# Design review: a two-helix minibinder against a PEP-utilising enzyme mobile domain

The target was the PEP-utilising enzyme mobile domain-containing protein from Dehalococcoidia bacterium; the sequence used may be one domain of it. The binder was a minibinder of 65 residues. Nothing was tested at the bench: the structures, and every effect on binding described here, are a model's predictions.

Target sequence: MGQVAEPTEPKLEGDVASDKVLQGIGASRGVATGRARVILDLSEAANFHQGEILVCMMTVPPWTILFPKAEAVVTDTGSVLSNASIASREYGIPCVAATRNGTSLIKDDMLITVDGIEGTVTIED

Starting binder sequence: MEFSDEYLESLLEEAKREYREVVRAYKRGPSAELEFEIRFYRRNMKSLKEIIREAKREHRRRRRQ

Predicted complex (target, then binder):
């Protein structure tokens, strides 16, 4: 059984496009690879460390205190105008918003690549 | 990293403005997503208020020393 070319399939709406790739909106340009930290509430801020990738459901203005530490930001919801998207652009870090299931599929310490140009998050390990 | 009291309070004021908009949107069209956002704003504004209180207490201690 050799490799069989798959039929061309339509792009799945808002779904993971391949094995370990999440699709979202490229909200802040750039590409970064780093360890994921899932933060569901600001009370967990002490768990977030310098150079990690912030993975959350959404952000609101108080969450901006985490951004100086963040290598990139990934959110479940939002648009190019959401708080996470605007703050990421102000801090000059990559952001992919509206992944829908990022906090469910990405676990603490996973190595991920955030591509804010293409709007993708790739789980590398 | 250390943030000024003024900066932290500006984040709180911005969150309050956004919260009011989410509540307004919920009143026009209730949804589970907007209900979650309302709770999320409330929780995280409370957390920031605690951070501000601690920052002010620490600032007072340092000035007395």
């Amino acid at each position: 059984m050799g490799q069989v070319a798959e039929p061309t399939e339509p792009k799945l709406e808002g779904d993971v496009a391949s094995d370990k790739v999440l699709q979202g909106i490229g909200a802040s340009r750039g590409v970064a690879t780093g360890r994921a930290r899932v933060i569901l509430d600001l009370s967990e801020a002490a768990n977030f460390h310098q150079g990690e990738i912030l993975v959350c459901m959404m952000t609101v203005p108080p969450w901006t205190i985490l951004f100086p530490k963040a290598e990139a930001v990934v959110t479940d919801t939002g648009s190019v105008l959401s708080n996470a998207s605007i703050a990421s652009r102000e801090y000059g870090i990559p952001c992919v918003a509206a992944t829908r299931n990022g906090t469910s599929l990405i676990k603490d310490d996973m190595l991920i690549t955030v591509d804010g140009i293409e709007g993708t998050v790739t789980i590398e390990d | 990293m250390e943030f000024s009291d003024e900066y932290l309070e500006s984040l709180l004021e911005e969150a309050k403005r956004e919260y009011r908009e989410v509540v307004r949107a919920y009143k026009r069209g209730p949804s589970a997503e907007l209900e979650f956002e309302i709770r999320f704003y409330r929780r995280n504004m409370k957390s920031l208020k605690e951070i501000i209180r601690e920052a002010k207490r620490e600032h007072r201690r340092r000035r007395r020393q």

In the starting model, the binder laid two helices and a short N-terminal loop against one patch of the target. That patch had three parts: a loop around L40 to S43, a second loop from M57 to V60, and a helix beginning at P61 and running through P62, W63, T64 and I65 towards P68. From the binder's loop, F3 reached I65 and P68. Helix 1 faced the start of the target helix, with L11 on P61 and T64, and E14, A15 and E18 all touching P61. Helix 2 covered the two loops. Its F36, E37, F40 and Y41 lay along M57 to V60, with F40 also meeting W63, while S47 and I51 touched L42 and L48 touched P62. The polar contacts came from helix 2 as well: R43 formed a salt bridge with the target's D41, and N44 hydrogen-bonded to the backbone of L42 and to W63. Each variant below was compared with the parent sequence, meaning the best design at that point.

1. F40→Y changed an aromatic residue in the middle of helix 2. In the parent, F40 sat among the target's M58, T59, V60 and W63. The variant underperformed the parent in silico by a plain margin, so F40 stayed. Y40 gained a hydrogen bond to the backbone of M58 and still touched M58 and V60, but its contacts with T59 and W63 were gone. The added hydroxyl probably suited this largely nonpolar pocket less well than a plain phenyl ring, and the new hydrogen bond did not make up the difference.

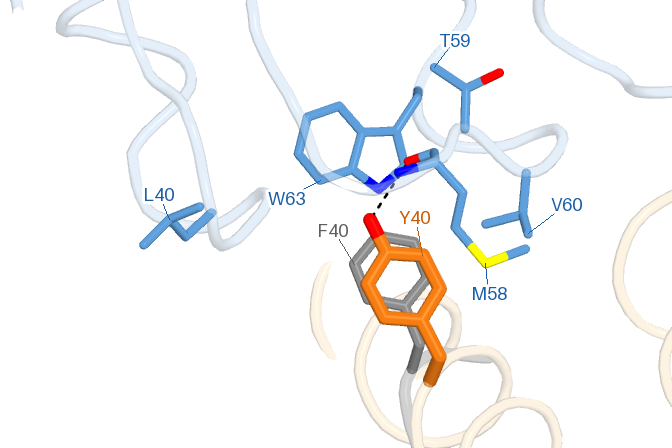
F40→Y on binder helix 2, near the target's M58, T59, V60 and W63; the old side chain is gray, the new one orange and the target's residues blue. The close-ups each come from a single predicted structure, whose polar contacts are dashed; the discussion ignores those that don't recur across predictions.

2. E18→K + L48→I altered both helices at once. E18, on helix 1, touched the target's P61; L48, on helix 2, rested against P62. Predicted affinity was plainly lower, and neither mutation was carried forward. K18 still met P61, and I48 kept P62 while adding L42, but the unchanged L11 lost its contact with T64. These contacts do not readily explain the drop, and the pair leaves open which mutation was responsible.

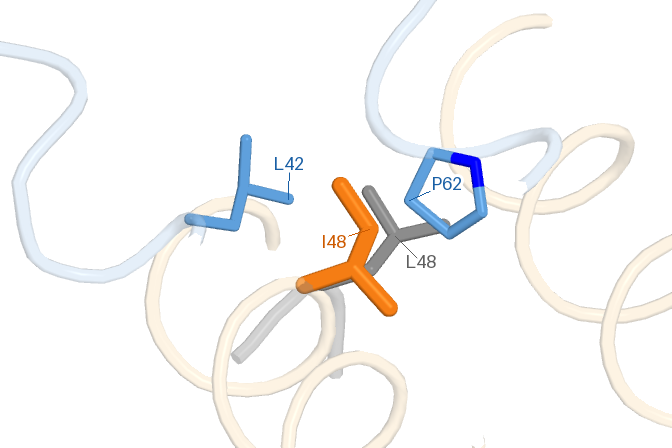
L48→I on binder helix 2, beside the target's L42 and P62.

3. F3→L + L11→F exchanged the types of two nonpolar residues, one in the N-terminal loop and one on helix 1. F3 had covered the target's I65 and P68, and L11 had covered P61 and T64. The predicted effect was strongly negative, and the parent sequence was kept. The model could not place either new side chain with confidence, so no contact can be claimed for them. One inference is that each site was shaped for the side chain it already had, although the pair cannot show which change did the harm.

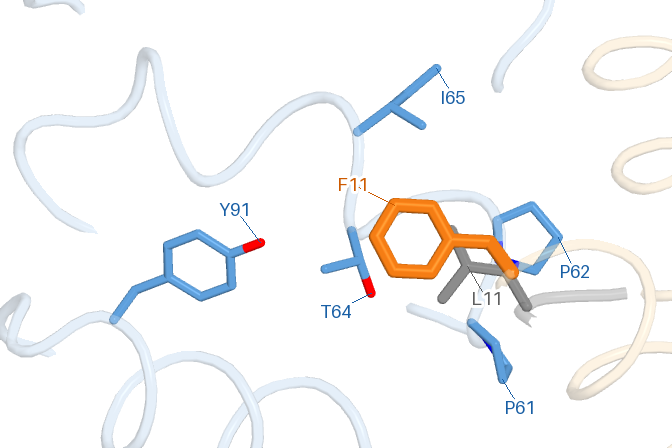
L11→F on binder helix 1, near the target's P61, P62, T64 and I65.

4. F3→V + Y41→F returned to the N-terminal loop and added a change on helix 2. F3 touched the target's I65 and P68, while Y41 touched V60. This variant fell far below the parent in predicted affinity, and both original residues remained. V3 made no lasting contact with the target, whereas F41 held on to V60. Valine is much smaller than phenylalanine, which may explain the empty space at position 3; how much the loss of the tyrosine hydroxyl mattered cannot be separated out.

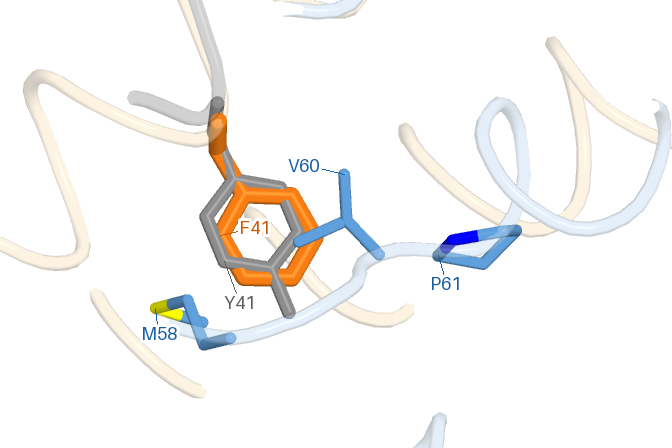
Y41→F on binder helix 2, near the target's M58, V60 and P61.

5. F36→E + Y41→F placed a charge near the start of helix 2 and again removed the hydroxyl at position 41. F36 had lain against the target's M57 and M58, and Y41 against V60. In silico, the variant did far worse than the parent, which went forward unchanged. E36 had no durable contact with the target, while F41 touched both V60 and P61. A charged side chain is a poor match for two methionines, a likely contributor here, but the second mutation prevents a clean assignment.

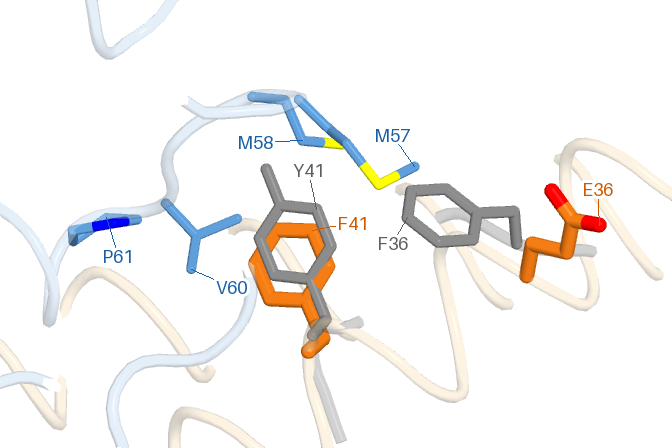
F36→E and Y41→F on binder helix 2, beside the target's M57, M58, V60 and P61.

6. F3→I tested a branched aliphatic residue in the N-terminal loop, with nothing else altered. The original F3 bridged I65 and P68 on the target helix. The predicted effect was negative, and large, so phenylalanine was retained. I3 still reached I65 but no longer touched P68. The smaller side chain, without an aromatic ring, probably could not cover both residues.

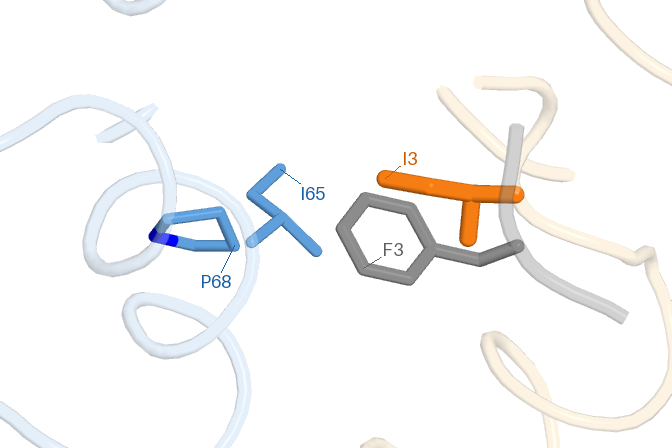
F3→I in the binder's N-terminal loop, next to the target's I65 and P68.

7. L11→V shortened a nonpolar side chain on helix 1. L11 had touched the target's P61 and T64. Predicted affinity was much lower, and the parent sequence kept its leucine. V11 contacted P61 and P62 but not T64, while the neighbouring helix contributed a new contact from Y41 to P61. Valine is nonpolar too, so the loss of reach towards T64 is a plausible reason, though the size of the drop is more than these modest contact changes make obvious.

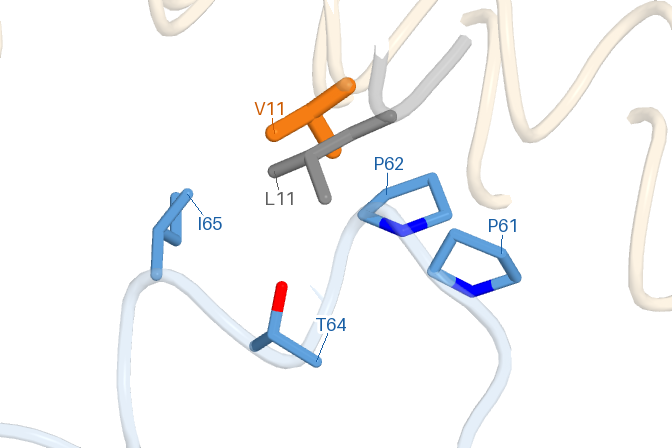
L11→V on binder helix 1, near the target's P61, P62 and T64.

8. R43→P replaced a charged residue within helix 2. R43 had formed a salt bridge with the target's D41. The variant underperformed by a wide margin in silico, and the arginine stayed. P43 had no reliably modelled position. Proline carries no positive charge to pair with D41 and is also a poor fit inside a helix, so either effect, or both, could underlie the result.

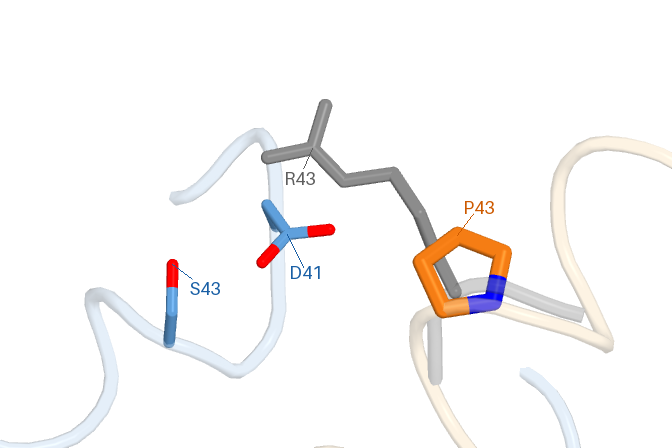
R43→P on binder helix 2, opposite the target's D41.

9. E14→Q + F40→M combined a charge removal on helix 1 with the loss of an aromatic ring on helix 2. E14 touched the target's P61; F40 touched M58, T59, V60 and W63. The predicted effect was heavily negative, leaving the parent sequence as it was. Neither Q14 nor M40 was placed confidently. Methionine is nonpolar but flexible and lacks a ring, so it may have filled the F40 site poorly, although the change at position 14 could also have contributed.

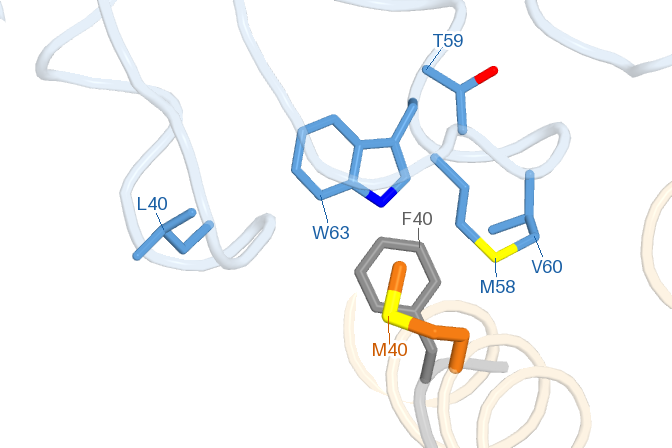
F40→M on binder helix 2, near the target's M58, T59, V60 and W63.

10. N44→V swapped a polar residue on helix 2 for a nonpolar one. N44 had hydrogen-bonded to the backbone of L42 and to W63 on the target, and had also packed against W63. The parent outperformed this variant by a large margin in the predictions, so N44 remained. The model gave V44 no dependable position. A valine side chain cannot form hydrogen bonds, and losing that ability probably accounts for at least part of the drop.

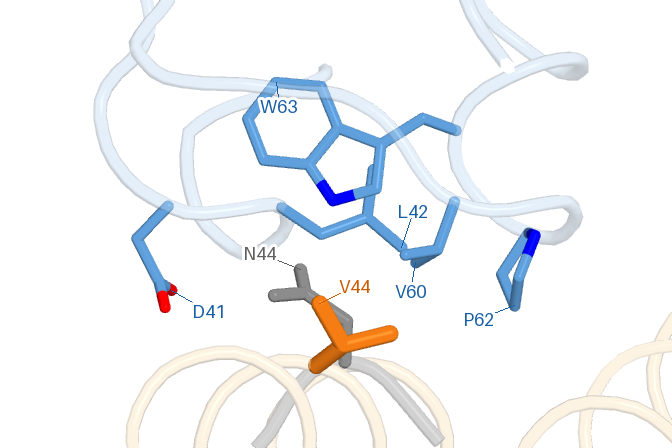
N44→V on binder helix 2, beside the target's L42 and W63.

11. Y41→V removed the ring at position 41 of helix 2, this time without a partner mutation. Y41 had rested on the target's V60. Predicted affinity came out far lower, and the tyrosine was kept. V41 could not be positioned with confidence. Valine has neither the bulk nor the aromatic surface of tyrosine, and that shortfall is the likeliest reason.

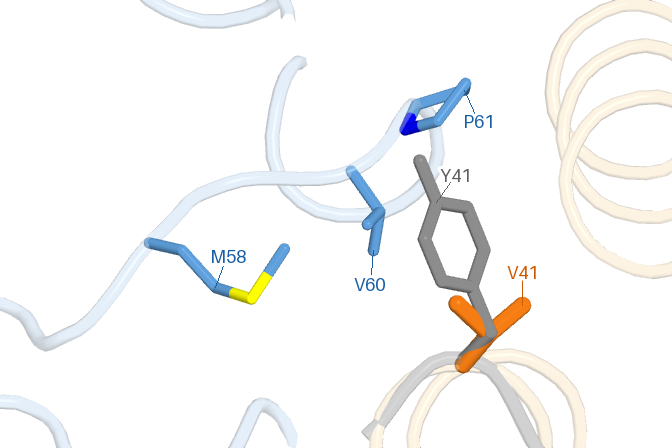
Y41→V on binder helix 2, near the target's M58, V60 and P61.

12. S47→A + E50→V made two helix 2 positions less polar. S47 touched the target's L42, and E50 had no lasting target contact. The variant outperformed the parent in silico by a plain margin, and both mutations went into the new parent sequence. A47 touched L42 and S43, while V50, like the glutamate before it, made no steady contact. Small, nonpolar alanine may suit the space beside L42, but the pair was never split, and the contacts do not show what V50 contributed.

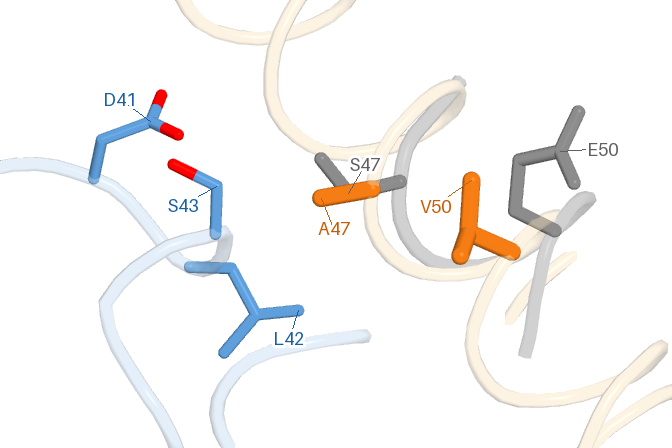
S47→A and E50→V on binder helix 2, near the target's L42 and S43.

13. E14→W + L48→I, built on the parent now carrying A47 and V50, put a large aromatic residue on helix 1 and a branched one on helix 2. E14 had touched the target's P61, and L48 had touched P62. The predicted effect was strongly negative, and neither change was kept. W14 still met P61 and I48 still met P62, but other contacts suffered: N44 lost its hydrogen bond to the backbone of L42 and its packing there, and A47 lost S43. The bulk of tryptophan may have disturbed the fit, though isoleucine cannot be excluded as a cause.

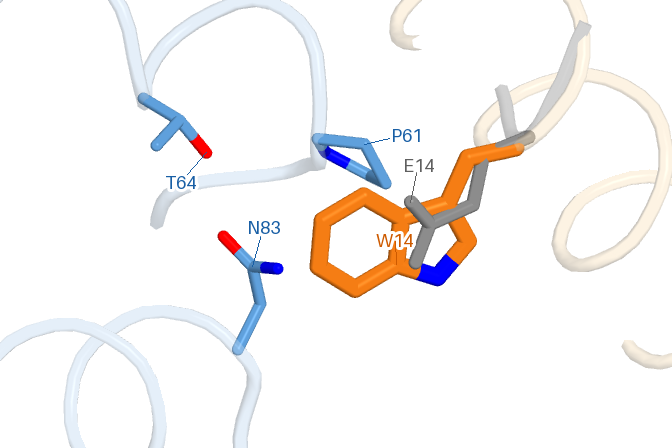
E14→W on binder helix 1, beside the target's P61 and T64.

14. L48→F introduced an aromatic ring on helix 2, again starting from the parent with A47 and V50. L48 had touched only P62 on the target. Predicted affinity was plainly higher, and F48 joined the parent sequence. The new side chain contacted L42, P62 and I65, and R43 also packed against D41. Against that, N44 and I51 each gave up packing on L42. The larger nonpolar ring likely covered more of this greasy patch than leucine could.

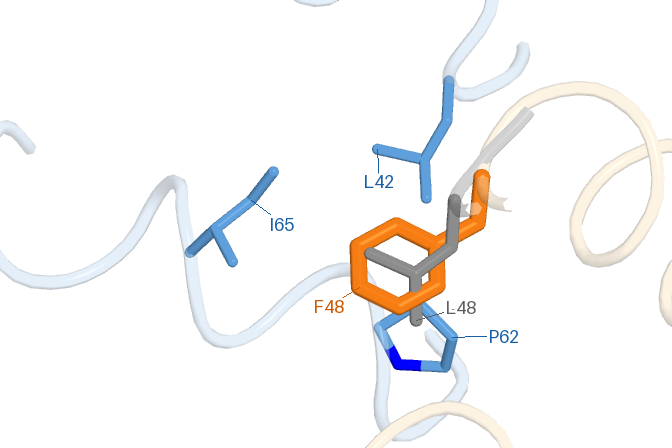
L48→F on binder helix 2, spanning the target's L42, P62 and I65.

15. K16→Q removed a positive charge from helix 1 of the parent that now held A47, F48 and V50. K16 had no steady contact with the target. The predicted effect was essentially nil, and the parent kept its lysine. Q16 made no steady contact either, which is consistent with a position that has little direct part in the interface.

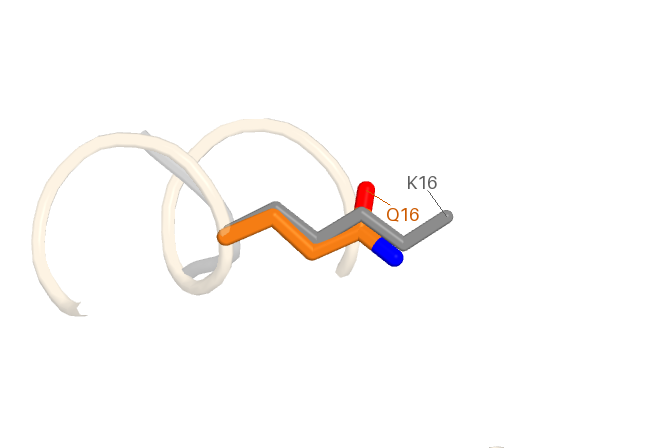
K16→Q on binder helix 1, with no target residue close enough to be drawn.

16. N44→S shortened a polar side chain on helix 2 in that same parent. N44 packed on the target's D41 and W63 and hydrogen-bonded to W63 and to the backbone of L42. In silico, the variant performed about as well as the parent, which was left unchanged. S44 kept the hydrogen bond to W63 but lost the one to L42 and the packing. Elsewhere, I51 regained L42 and L11 let go of T64. Serine's remaining polarity may have been enough here, in contrast to valine at the same position in the earlier parent.

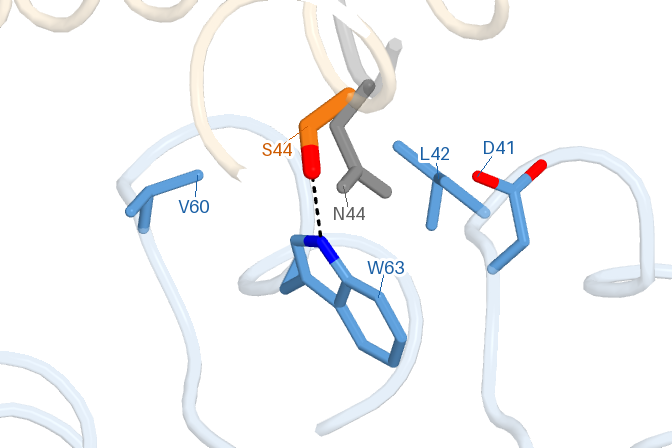
N44→S on binder helix 2, near the target's D41, L42 and W63.

The overall best design was therefore the starting sequence with S47→A, L48→F and E50→V. Its predicted affinity was far higher than the starting design's, and its interface was modelled with confidence.

Final binder sequence: MEFSDEYLESLLEEAKREYREVVRAYKRGPSAELEFEIRFYRRNMKAFKVIIREAKREHRRRRRQ

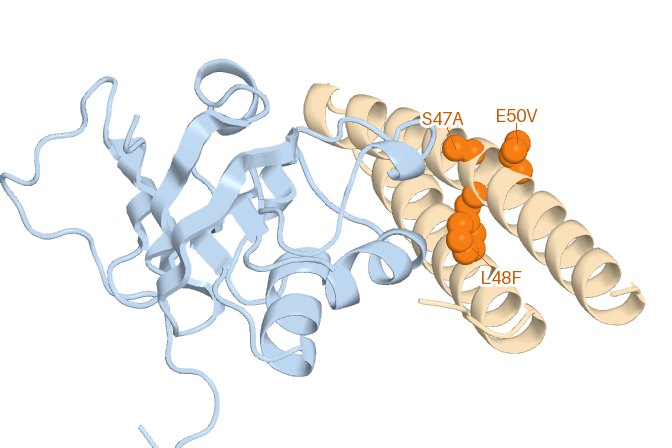
The whole final complex, with the target in pale blue, the binder in pale orange and the side chains that differ from the start shown as orange spheres.

What this target wants, according to the predictions, is a mostly nonpolar surface with a few well-placed polar groups. At position 3, they favor phenylalanine across I65 and P68: isoleucine alone was much worse, and leucine and valine also failed in paired variants. At position 11, leucine is favored against P61, P62 and T64; valine alone was much worse, and phenylalanine did badly alongside a change at position 3.

Along M57 to V60, the predictions favor aromatic residues. F40 was better than tyrosine, and the methionine variant, though paired, was far worse. Y41 clearly outdid valine, but phenylalanine there was never tested alone, so the value of the hydroxyl remains open. F36 appears to suit the two methionines, and a negative charge in its place is best avoided, with the caution that this too came from a pair.

Near D41 and L42, the predictions favor keeping a positive charge at position 43 and a polar, hydrogen-bonding side chain at 44. Asparagine and serine were about equal there, while valine was poor; proline at 43 should be avoided. Position 48 favors a phenylalanine that can span L42, P62 and I65, and isoleucine did poorly in both of its paired trials. Alanine at 47 and valine at 50 are worth keeping together, since their separate effects are unknown. On helix 1, a tryptophan at 14 is a risk, though not a proven one, and position 16 seems free to vary between lysine and glutamine.